Our target was a transmembrane protein 256 homolog from Eleutherozoa, possibly just one domain of the full protein. The site lay where helices gave way to loops. On one side were the helical Leu, Tyr and Gly residues leading into an asparagine and glutamine loop, and on the other a helix end running into a short, serine-bearing loop.

The target sequence: MPAIVKPGELFVQIAGISGALAVALGAYGAHGMKNQSPEAKHTFDTASRYHFVHTLALLGIPLTNNPNLSGSLLTLGMVLFSGTCYFSALTGSTALNRLAPIGGMTLIAGWASMALGNLR

The starting binder, a nanobody: QVQLQESGGGLVQPGGSLRLSCTASESTDGVLRMGWYRQISGKERELVARIALVDDATDYSDSVKGRFTITRDNTKNTVYLQMNSLKRGDTAVYYCNALRLPGGLLEDIWGQGTQVTVSS

The predicted pose of the binder on its target:
């Protein structure tokens, strides 16, 4: 059994795990959030949408010229943005809210690195 | 297993006050938030107030903002809902809720409910 995974394949594995979590959290959102405030439901839905979109984006990382950079930026940004939004929606706490803009900027950098990867 | 016990409901005249209590049967470790929901006859259950256990941040529905206050006594595993300036529209069954994360899955725990009736 190989113990080494190529960098692009690692992010496909991460996407698999992330996708399963996104489905599980989406099920909670459909059943466990229906009696919540509109603001909490909106925040949760935003978290779920970014979670799914960027999970799928990780499947494209093997096609990039710099999969470690692009994949890490997308993964970190997804965790910071969607994770913060999930936390806020589920708990009502604002303790982590500063991380959401940082996550968003990290995601932008990840996408940009995919577009610019052929220059390096 | 965490169980929730509500108390403090009853009959009150418009403009009156009540304090609801909800006590968890055991430690609130792993509980992300606690709160109060209500079900007005013929309507869906709706959020009234919640408190995040990580930082005590509170969230209120617009219909009760300024009149109801949620507080927590961590030493007694108890949350309180102080209801002031009660209106006939506040008549409902009030449920205590806790959201917890035992072993990685989100679970809502509900109390049995306590009737609050505002009538003259």

Every structure and binding outcome here came from computational prediction, not from measurement. Residues are numbered sequentially along each chain, without an antibody numbering scheme.

At the start, the binder's CDR3 met target Tyr28 and Leu90, its CDR1 and CDR2 lay along target Ala89 to Ser93, and its framework Tyr37 reached target Asn35 and Gln36. Each variant was built on the best design so far, which I'll call the parent. All swaps were in the binder.

## Variant 1: position 28

Where isoleucine was put in place of Thr28, predicted affinity fell sharply. This CDR1 threonine had no lasting contact with the target, yet the variant could not be placed reliably. The contacts didn't explain the loss, and the starting design remained the parent.

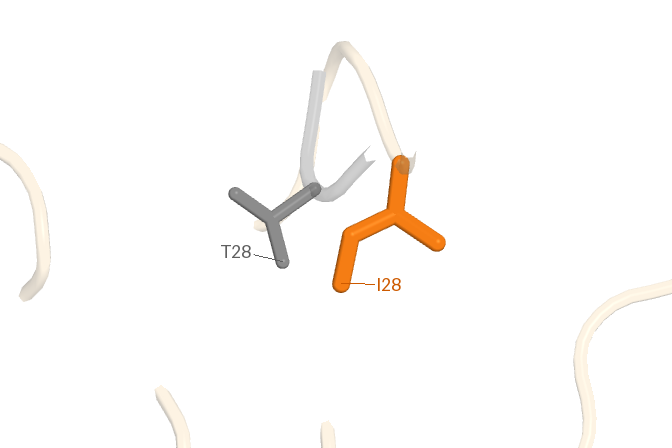
Isoleucine in place of Thr28, laid onto the parent's pose, with the old side chain gray, the new one orange and no target residue (blue in these views) near enough to draw. Here and below, any dashes link polar atoms that lie close in one sampled model; a bond that most other predictions lack is treated as absent in the text.

## Variant 2: positions 50 and 99

Checked in silico, proline in place of Arg50 with arginine in place of Leu99 looked like a major downgrade. In CDR2, Arg50 had hydrogen-bonded to target Gln36 and the backbone of Ala89, while Leu99 in CDR3 had rested against target Tyr28 and Leu90. No dependable pose emerged. Proline cannot donate those bonds, and arginine brings charge to a greasy patch, so either could have hurt.

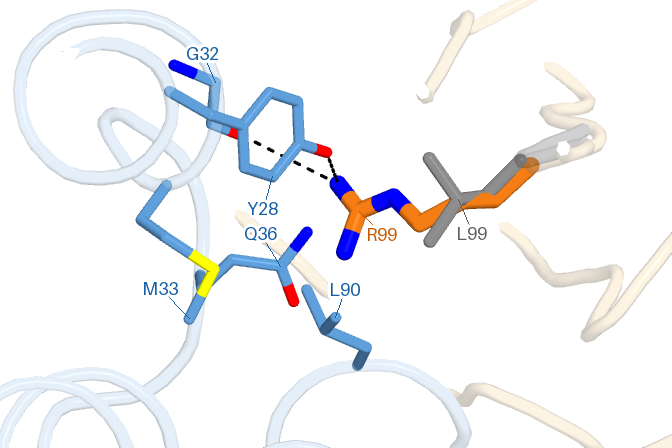
Arginine in place of Leu99, with target Tyr28, Gly32, Met33, Gln36 and Leu90.

## Variant 3: positions 101 and 106

The predicted effect of arginine in place of Leu101 and phenylalanine in place of Leu106 was strongly negative. Within CDR3, Leu101 had no regular partner, but Leu106 had leaned on target Tyr28 and Leu90. The model found no convincing arrangement, so I can't separate the added charge from the added bulk.

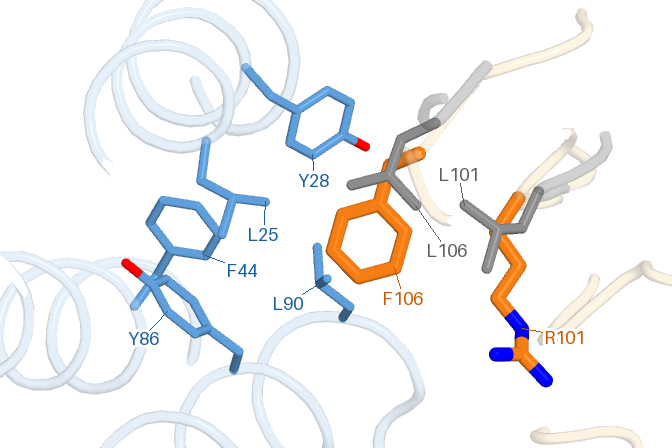
Phenylalanine in place of Leu106 and arginine in place of Leu101, laid onto the parent's pose near target Leu25, Tyr28 and Leu90.

## Variant 4: positions 50 and 54

With tyrosine in place of Arg50 and serine in place of Val54, computed affinity was greatly reduced, and the pose became uncertain. Val54, in CDR2, had only grazed target Phe87 and Ser93. Tyrosine's lone hydroxyl seemed a poor substitute for arginine's bridge between target Gln36 and Ala89, though the serine may have contributed.

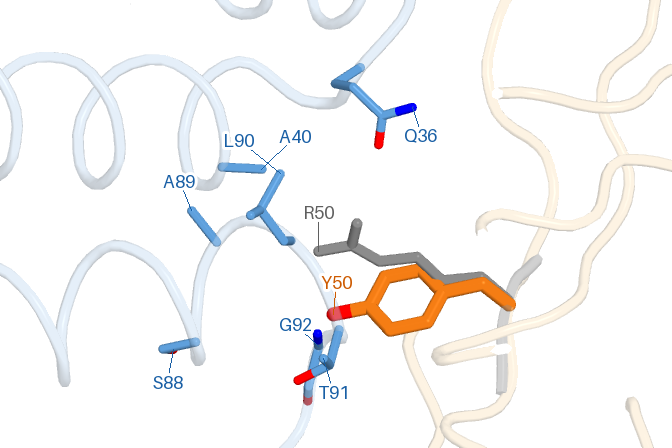
Tyrosine in place of Arg50, laid onto the parent's pose near target Gln36, Ala40 and Ser88 through Gly92.

## Variant 5: positions 55 and 99

The variant with lysine in place of Asp55 and tyrosine in place of Leu99 probably sank far below the parent in affinity, by the model's estimate. Asp55, in CDR2, had touched and hydrogen-bonded to target Ser93. Lysine reversed its charge and cannot accept such a bond, while tyrosine put a larger, more polar group beside target Tyr28 and Leu90. Without a trustworthy pose, blame stayed shared.

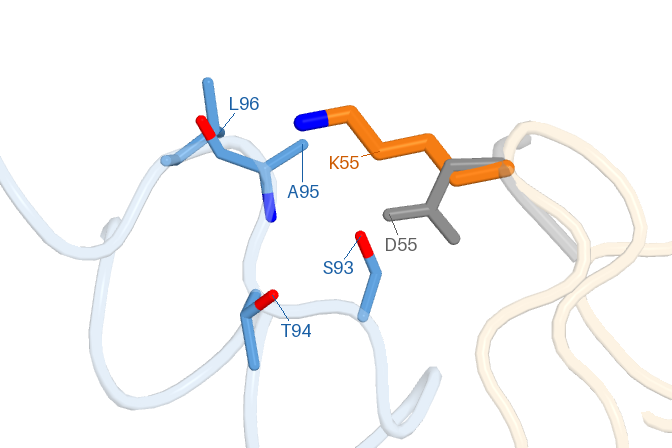
Lysine in place of Asp55, laid onto the parent's pose near target Ser93 through Leu96.

## Variant 6: positions 54 and 108

As for alanine in place of Val54 with serine in place of Asp108, predicted binding suffered badly, and no clear docking remained. Asp108, in CDR3, had hydrogen-bonded to target Tyr28. Serine may have been too short to reach it, and alanine offered target Phe87 even less surface than valine had.

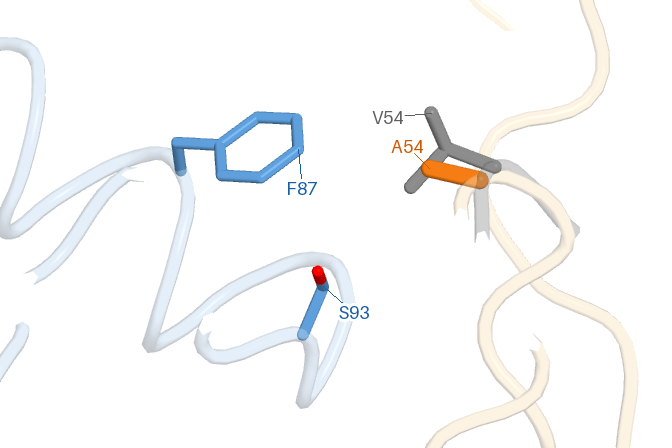
Alanine in place of Val54, with target Phe87 and Ser93.

## Variant 7: position 102

Where alanine stood in place of Pro102, modelled affinity dropped steeply, and the binder's placement became unreliable. This CDR3 proline had made no consistent contact. Proline restricts the backbone, so the loop may have loosened, but the contacts offered no explanation.

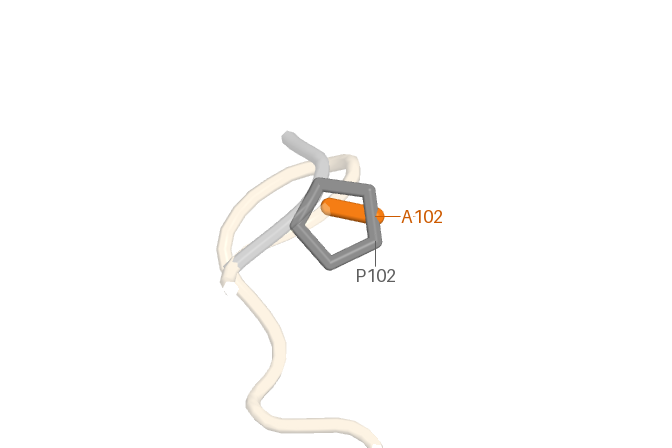
Alanine in place of Pro102, laid onto the parent's pose, with no target residue close enough to draw.

## Variant 8: positions 102 and 104

Checked computationally, alanine in place of Pro102 with leucine in place of Gly104 looked like an upgrade. Neither CDR3 position held a steady contact before or after. Since the alanine alone had fared badly, the leucine made the difference in this pairing, perhaps by restraining a loop that glycine left flexible. Both swaps were carried into the new parent.

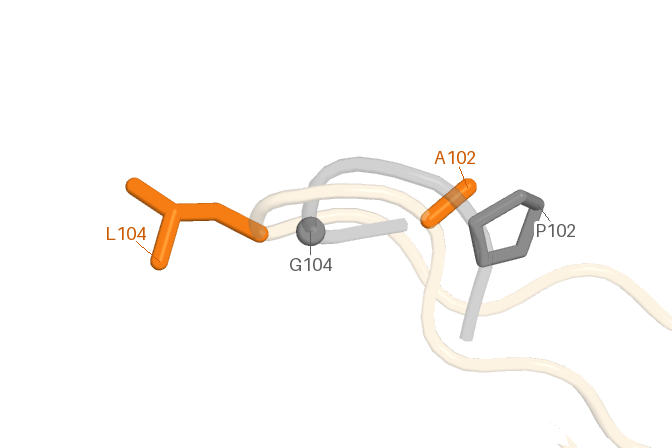
Alanine in place of Pro102 and leucine in place of Gly104, with no target residue within drawing range.

## Variant 9: positions 33 and 50

The effect of isoleucine in place of Arg33 and tyrosine in place of Arg50 was computed to be heavily negative. In this parent, Arg33 of CDR1 hydrogen-bonded to target Gln36 and lay against Thr91. The swaps thus removed the arginines serving Gln36, plausibly explaining why no credible pose survived.

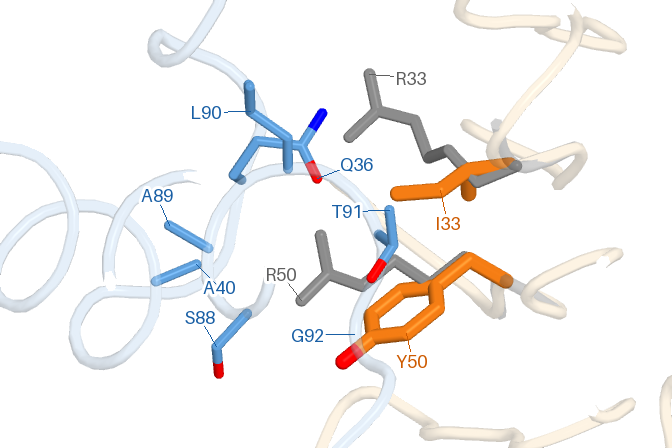
Tyrosine in place of Arg50 and isoleucine in place of Arg33, laid onto the parent's pose near target Gln36 and Ser88 through Gly92.

## Variant 10: position 28

With isoleucine in place of Thr28, now on the altered CDR3 background, predicted affinity improved. Neither residue engaged the target steadily, so the contacts didn't account for the gain. The very swap that had been so costly in the starting design joined the parent, a reminder that an outcome can depend on the surrounding sequence.

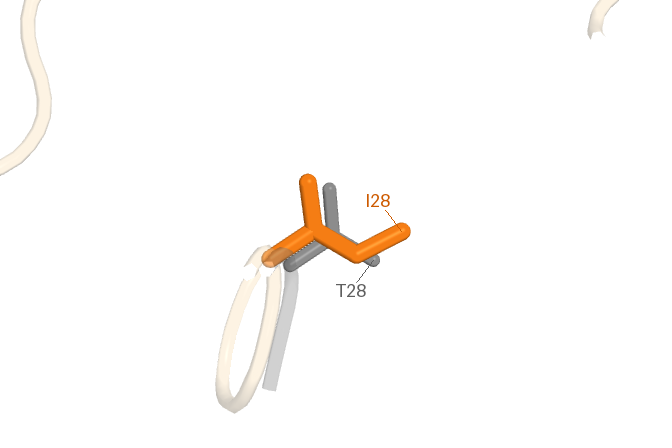
Isoleucine in place of Thr28, with no target residue near enough to show.

## Variant 11: position 108

The variant with glycine in place of Asp108 was predicted to fall well below the parent in affinity, with no secure pose. The aspartate had both hydrogen-bonded to target Tyr28 and nestled against it. Together with the earlier serine variant, this suggested that the position needed a side chain able to reach the tyrosine and accept its hydrogen bond.

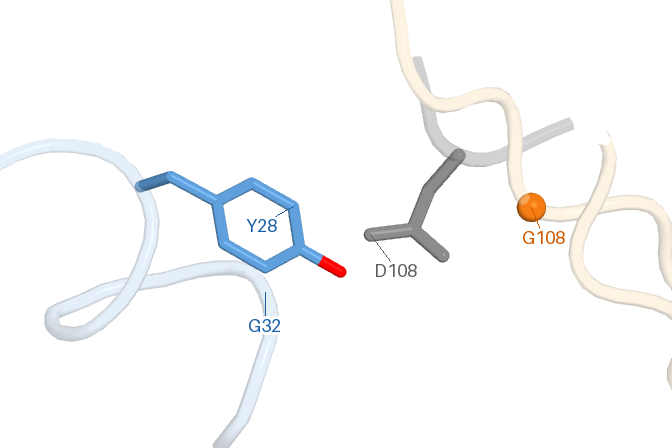
Glycine in place of Asp108, with target Tyr28 and Gly32.

## Variant 12: positions 104 and 106

On the matter of isoleucine in place of Leu104 and phenylalanine in place of Leu106, modelled binding suffered. Position 104 stayed clear of the target, and Phe106 met target Tyr28 and Leu90 as leucine had. Binder Asp55 gained packing against target Ser93, but Asp108 lost its packing against Tyr28. The larger ring may have disturbed that corner, although the isoleucine could not be excused.

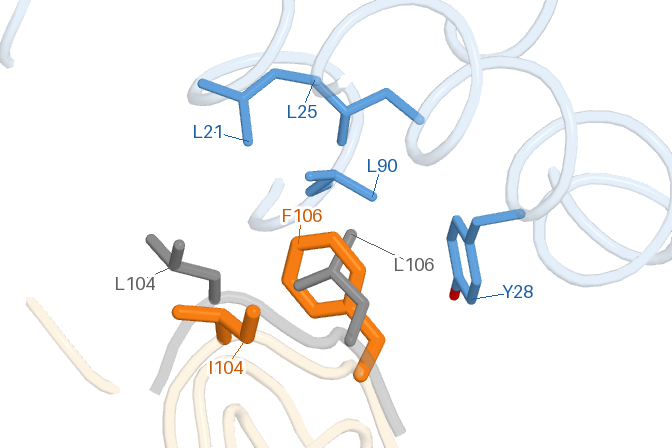
Phenylalanine in place of Leu106 and isoleucine in place of Leu104, with target Leu21, Leu25, Tyr28 and Leu90.

## Variant 13: positions 50 and 54

Where leucine went in place of Arg50 and glutamine in place of Val54, expected affinity plunged, and the model could not settle on a pose. Leucine has no polar group for target Gln36 or the Ala89 backbone, and glutamine put a polar tip where valine had brushed target Phe87. Either mismatch might have mattered.

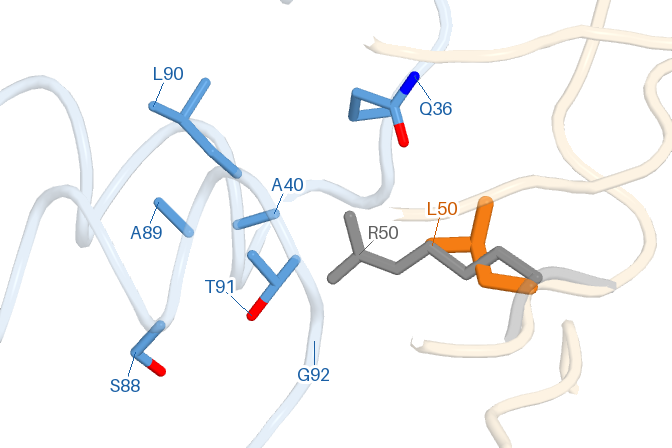
Leucine in place of Arg50, laid onto the parent's pose near target Gln36, Ala40 and Ser88 through Gly92.

## Variant 14: positions 53 and 54

Tested in silico, tyrosine in place of Leu53 with phenylalanine in place of Val54 looked like a step up. Position 53 in CDR2 had no persistent contact either way. But where valine had merely skimmed target Phe87 and Ser93, Phe54 sat against Phe87 and Ala95. An aromatic ring filling that hydrophobic gap was the likeliest explanation, though it was never tested alone. Both swaps entered the parent.

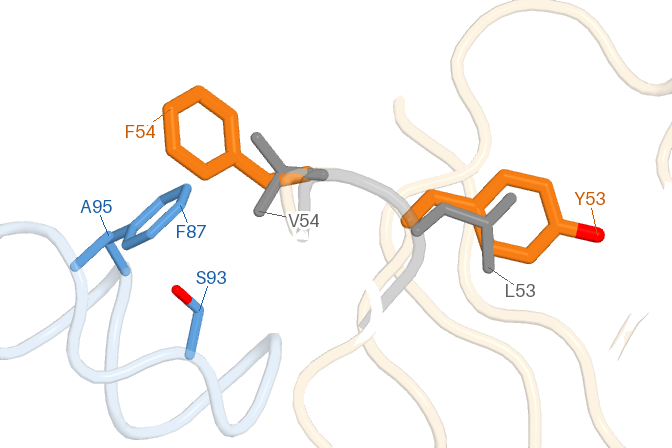
Phenylalanine in place of Val54 and tyrosine in place of Leu53, with target Phe87, Ser93 and Ala95.

## Variant 15: position 99

The predicted effect of tyrosine in place of Leu99 was severely negative. Leucine had fitted against target Tyr28 and Leu90, whereas tyrosine hydrogen-bonded to the backbone of target Gly32 and touched Gln36. The pose shifted: binder Arg33 left target Thr91, and binder Tyr37 lost its contact with Asn35 and its bond to Gln36. The new hydrogen bond apparently could not pay for that disruption.

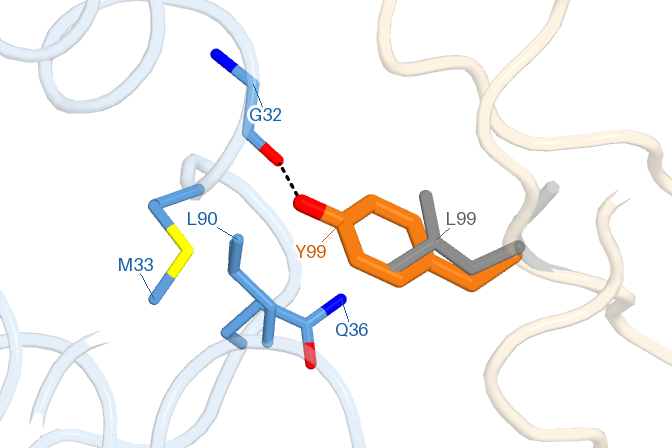
Tyrosine in place of Leu99, with the old binder laid onto the new pose near target Gly32, Met33, Gln36 and Leu90.

## Variant 16: positions 54 and 55

After leucine was put in place of Phe54 and phenylalanine in place of Asp55, computed affinity was much reduced, and docking was unresolved. The pair gave up the ring against target Phe87 and Ala95 along with the hydrogen bond to Ser93. Moving the aromatic along the loop did not appear to make up for them.

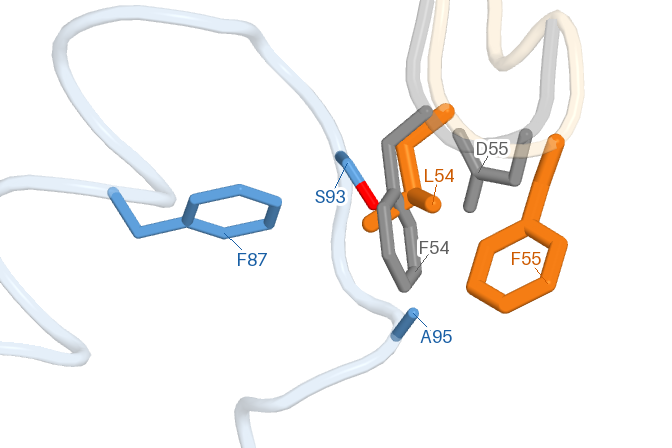
Leucine in place of Phe54 and phenylalanine in place of Asp55, laid onto the parent's pose near target Phe87, Ser93 and Ala95.

## Variant 17: position 33

The variant with histidine in place of Arg33 probably fell far short of the parent in predicted affinity. Histidine still touched target Thr91 but made no bond to Gln36, presumably for lack of reach. Other contacts went too: binder Arg45 with target Asn35, binder Ala52 with Thr91, and binder Leu99 with Leu90. The arginine seemed to help seat the wider interface.

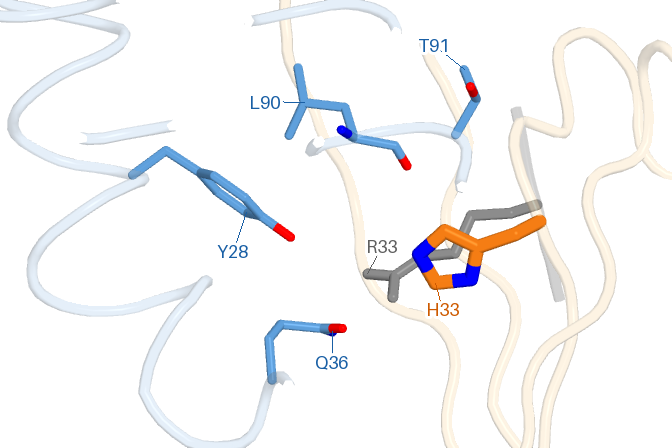
Histidine in place of Arg33, with target Tyr28, Gln36, Leu90 and Thr91.

## Variant 18: positions 33 and 50

With tyrosine in place of both Arg33 and Arg50, binding was predicted to suffer greatly, and no believable complex formed. Tyrosine can hydrogen-bond, but its rigid ring probably could not mimic the flexible arginines reaching target Gln36 and the Ala89 backbone.

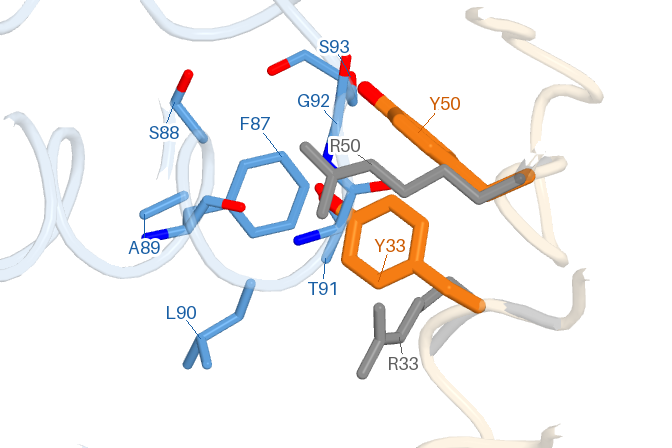
Tyrosine in place of Arg50 and of Arg33, laid onto the parent's pose near target Phe87 through Ser93.

## Variant 19: position 50

Where isoleucine alone was put in place of Arg50, modelled affinity slid a long way. The bonds to target Gln36 and Ala89 gave way to a faint touch on Gly92. Binder Leu32 gained contact with target Thr91, but binder Arg45 lost Asn35, and Asp108 lost its packing against Tyr28. This swap isolated Arg50's importance, and losing its polar bridge fitted every replacement tried there.

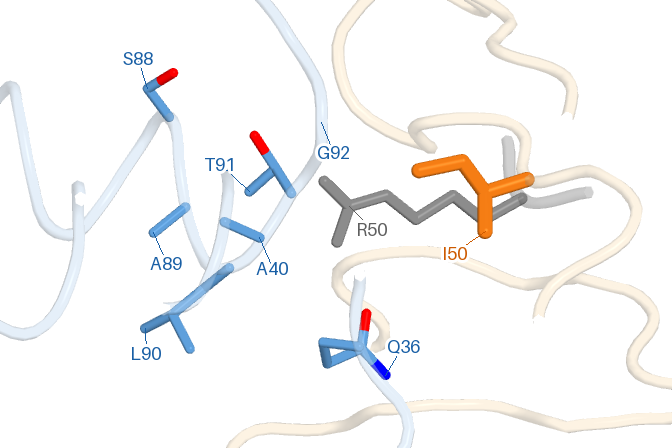
Isoleucine in place of Arg50, with target Gln36, Ala40 and Ser88 through Gly92.

## The design and its target

The best design was variant 14, carrying Ile28, Tyr53, Phe54, Ala102 and Leu104. It was predicted to bind far better than the start, with a confidently modelled interface.

Its sequence: QVQLQESGGGLVQPGGSLRLSCTASESIDGVLRMGWYRQISGKERELVARIAYFDDATDYSDSVKGRFTITRDNTKNTVYLQMNSLKRGDTAVYYCNALRLAGLLLEDIWGQGTQVTVSS

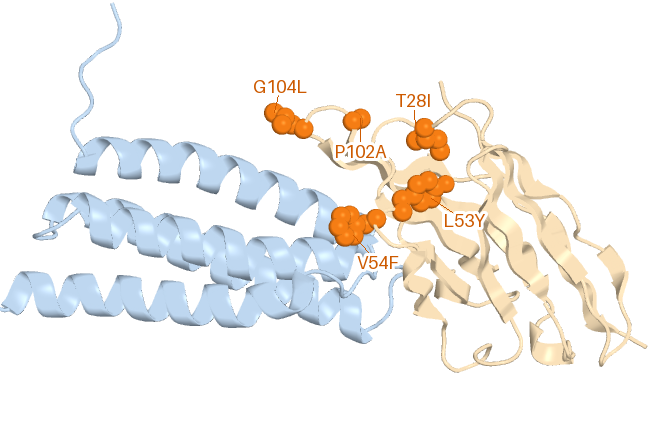
The whole final complex, with the target pale blue, the binder pale orange and the side chains that differ from the start as orange spheres.

So what did the predictions favor? At the polar center, they favored long hydrogen-bond donors: binder Arg33 and Arg50 for target Gln36, with Arg50 also reaching the Ala89 backbone. The framework backed them up, with binder Tyr37 on target Asn35 and Gln36, and Arg45 and the Leu47 backbone on Asn35.

Against target Tyr28 and Leu90, they favored leucines at binder positions 99 and 106, with Asp108 bonding to the tyrosine. Across the site, they favored an aromatic at binder position 54 for target Phe87 and Ala95, beside Asp55 for Ser93 and the small Ala52 against Thr91 and Ser93. Binder Ile28 and the Ala102 and Leu104 pair helped without steady contact, and only in the right sequence context.

The predictions argued against replacing either central arginine, shortening Asp108 or putting tyrosine at position 99. Less firmly, since those swaps came in pairs, they also disfavored extra bulk at 106, small or polar residues at 54, and giving up the aspartate at 55.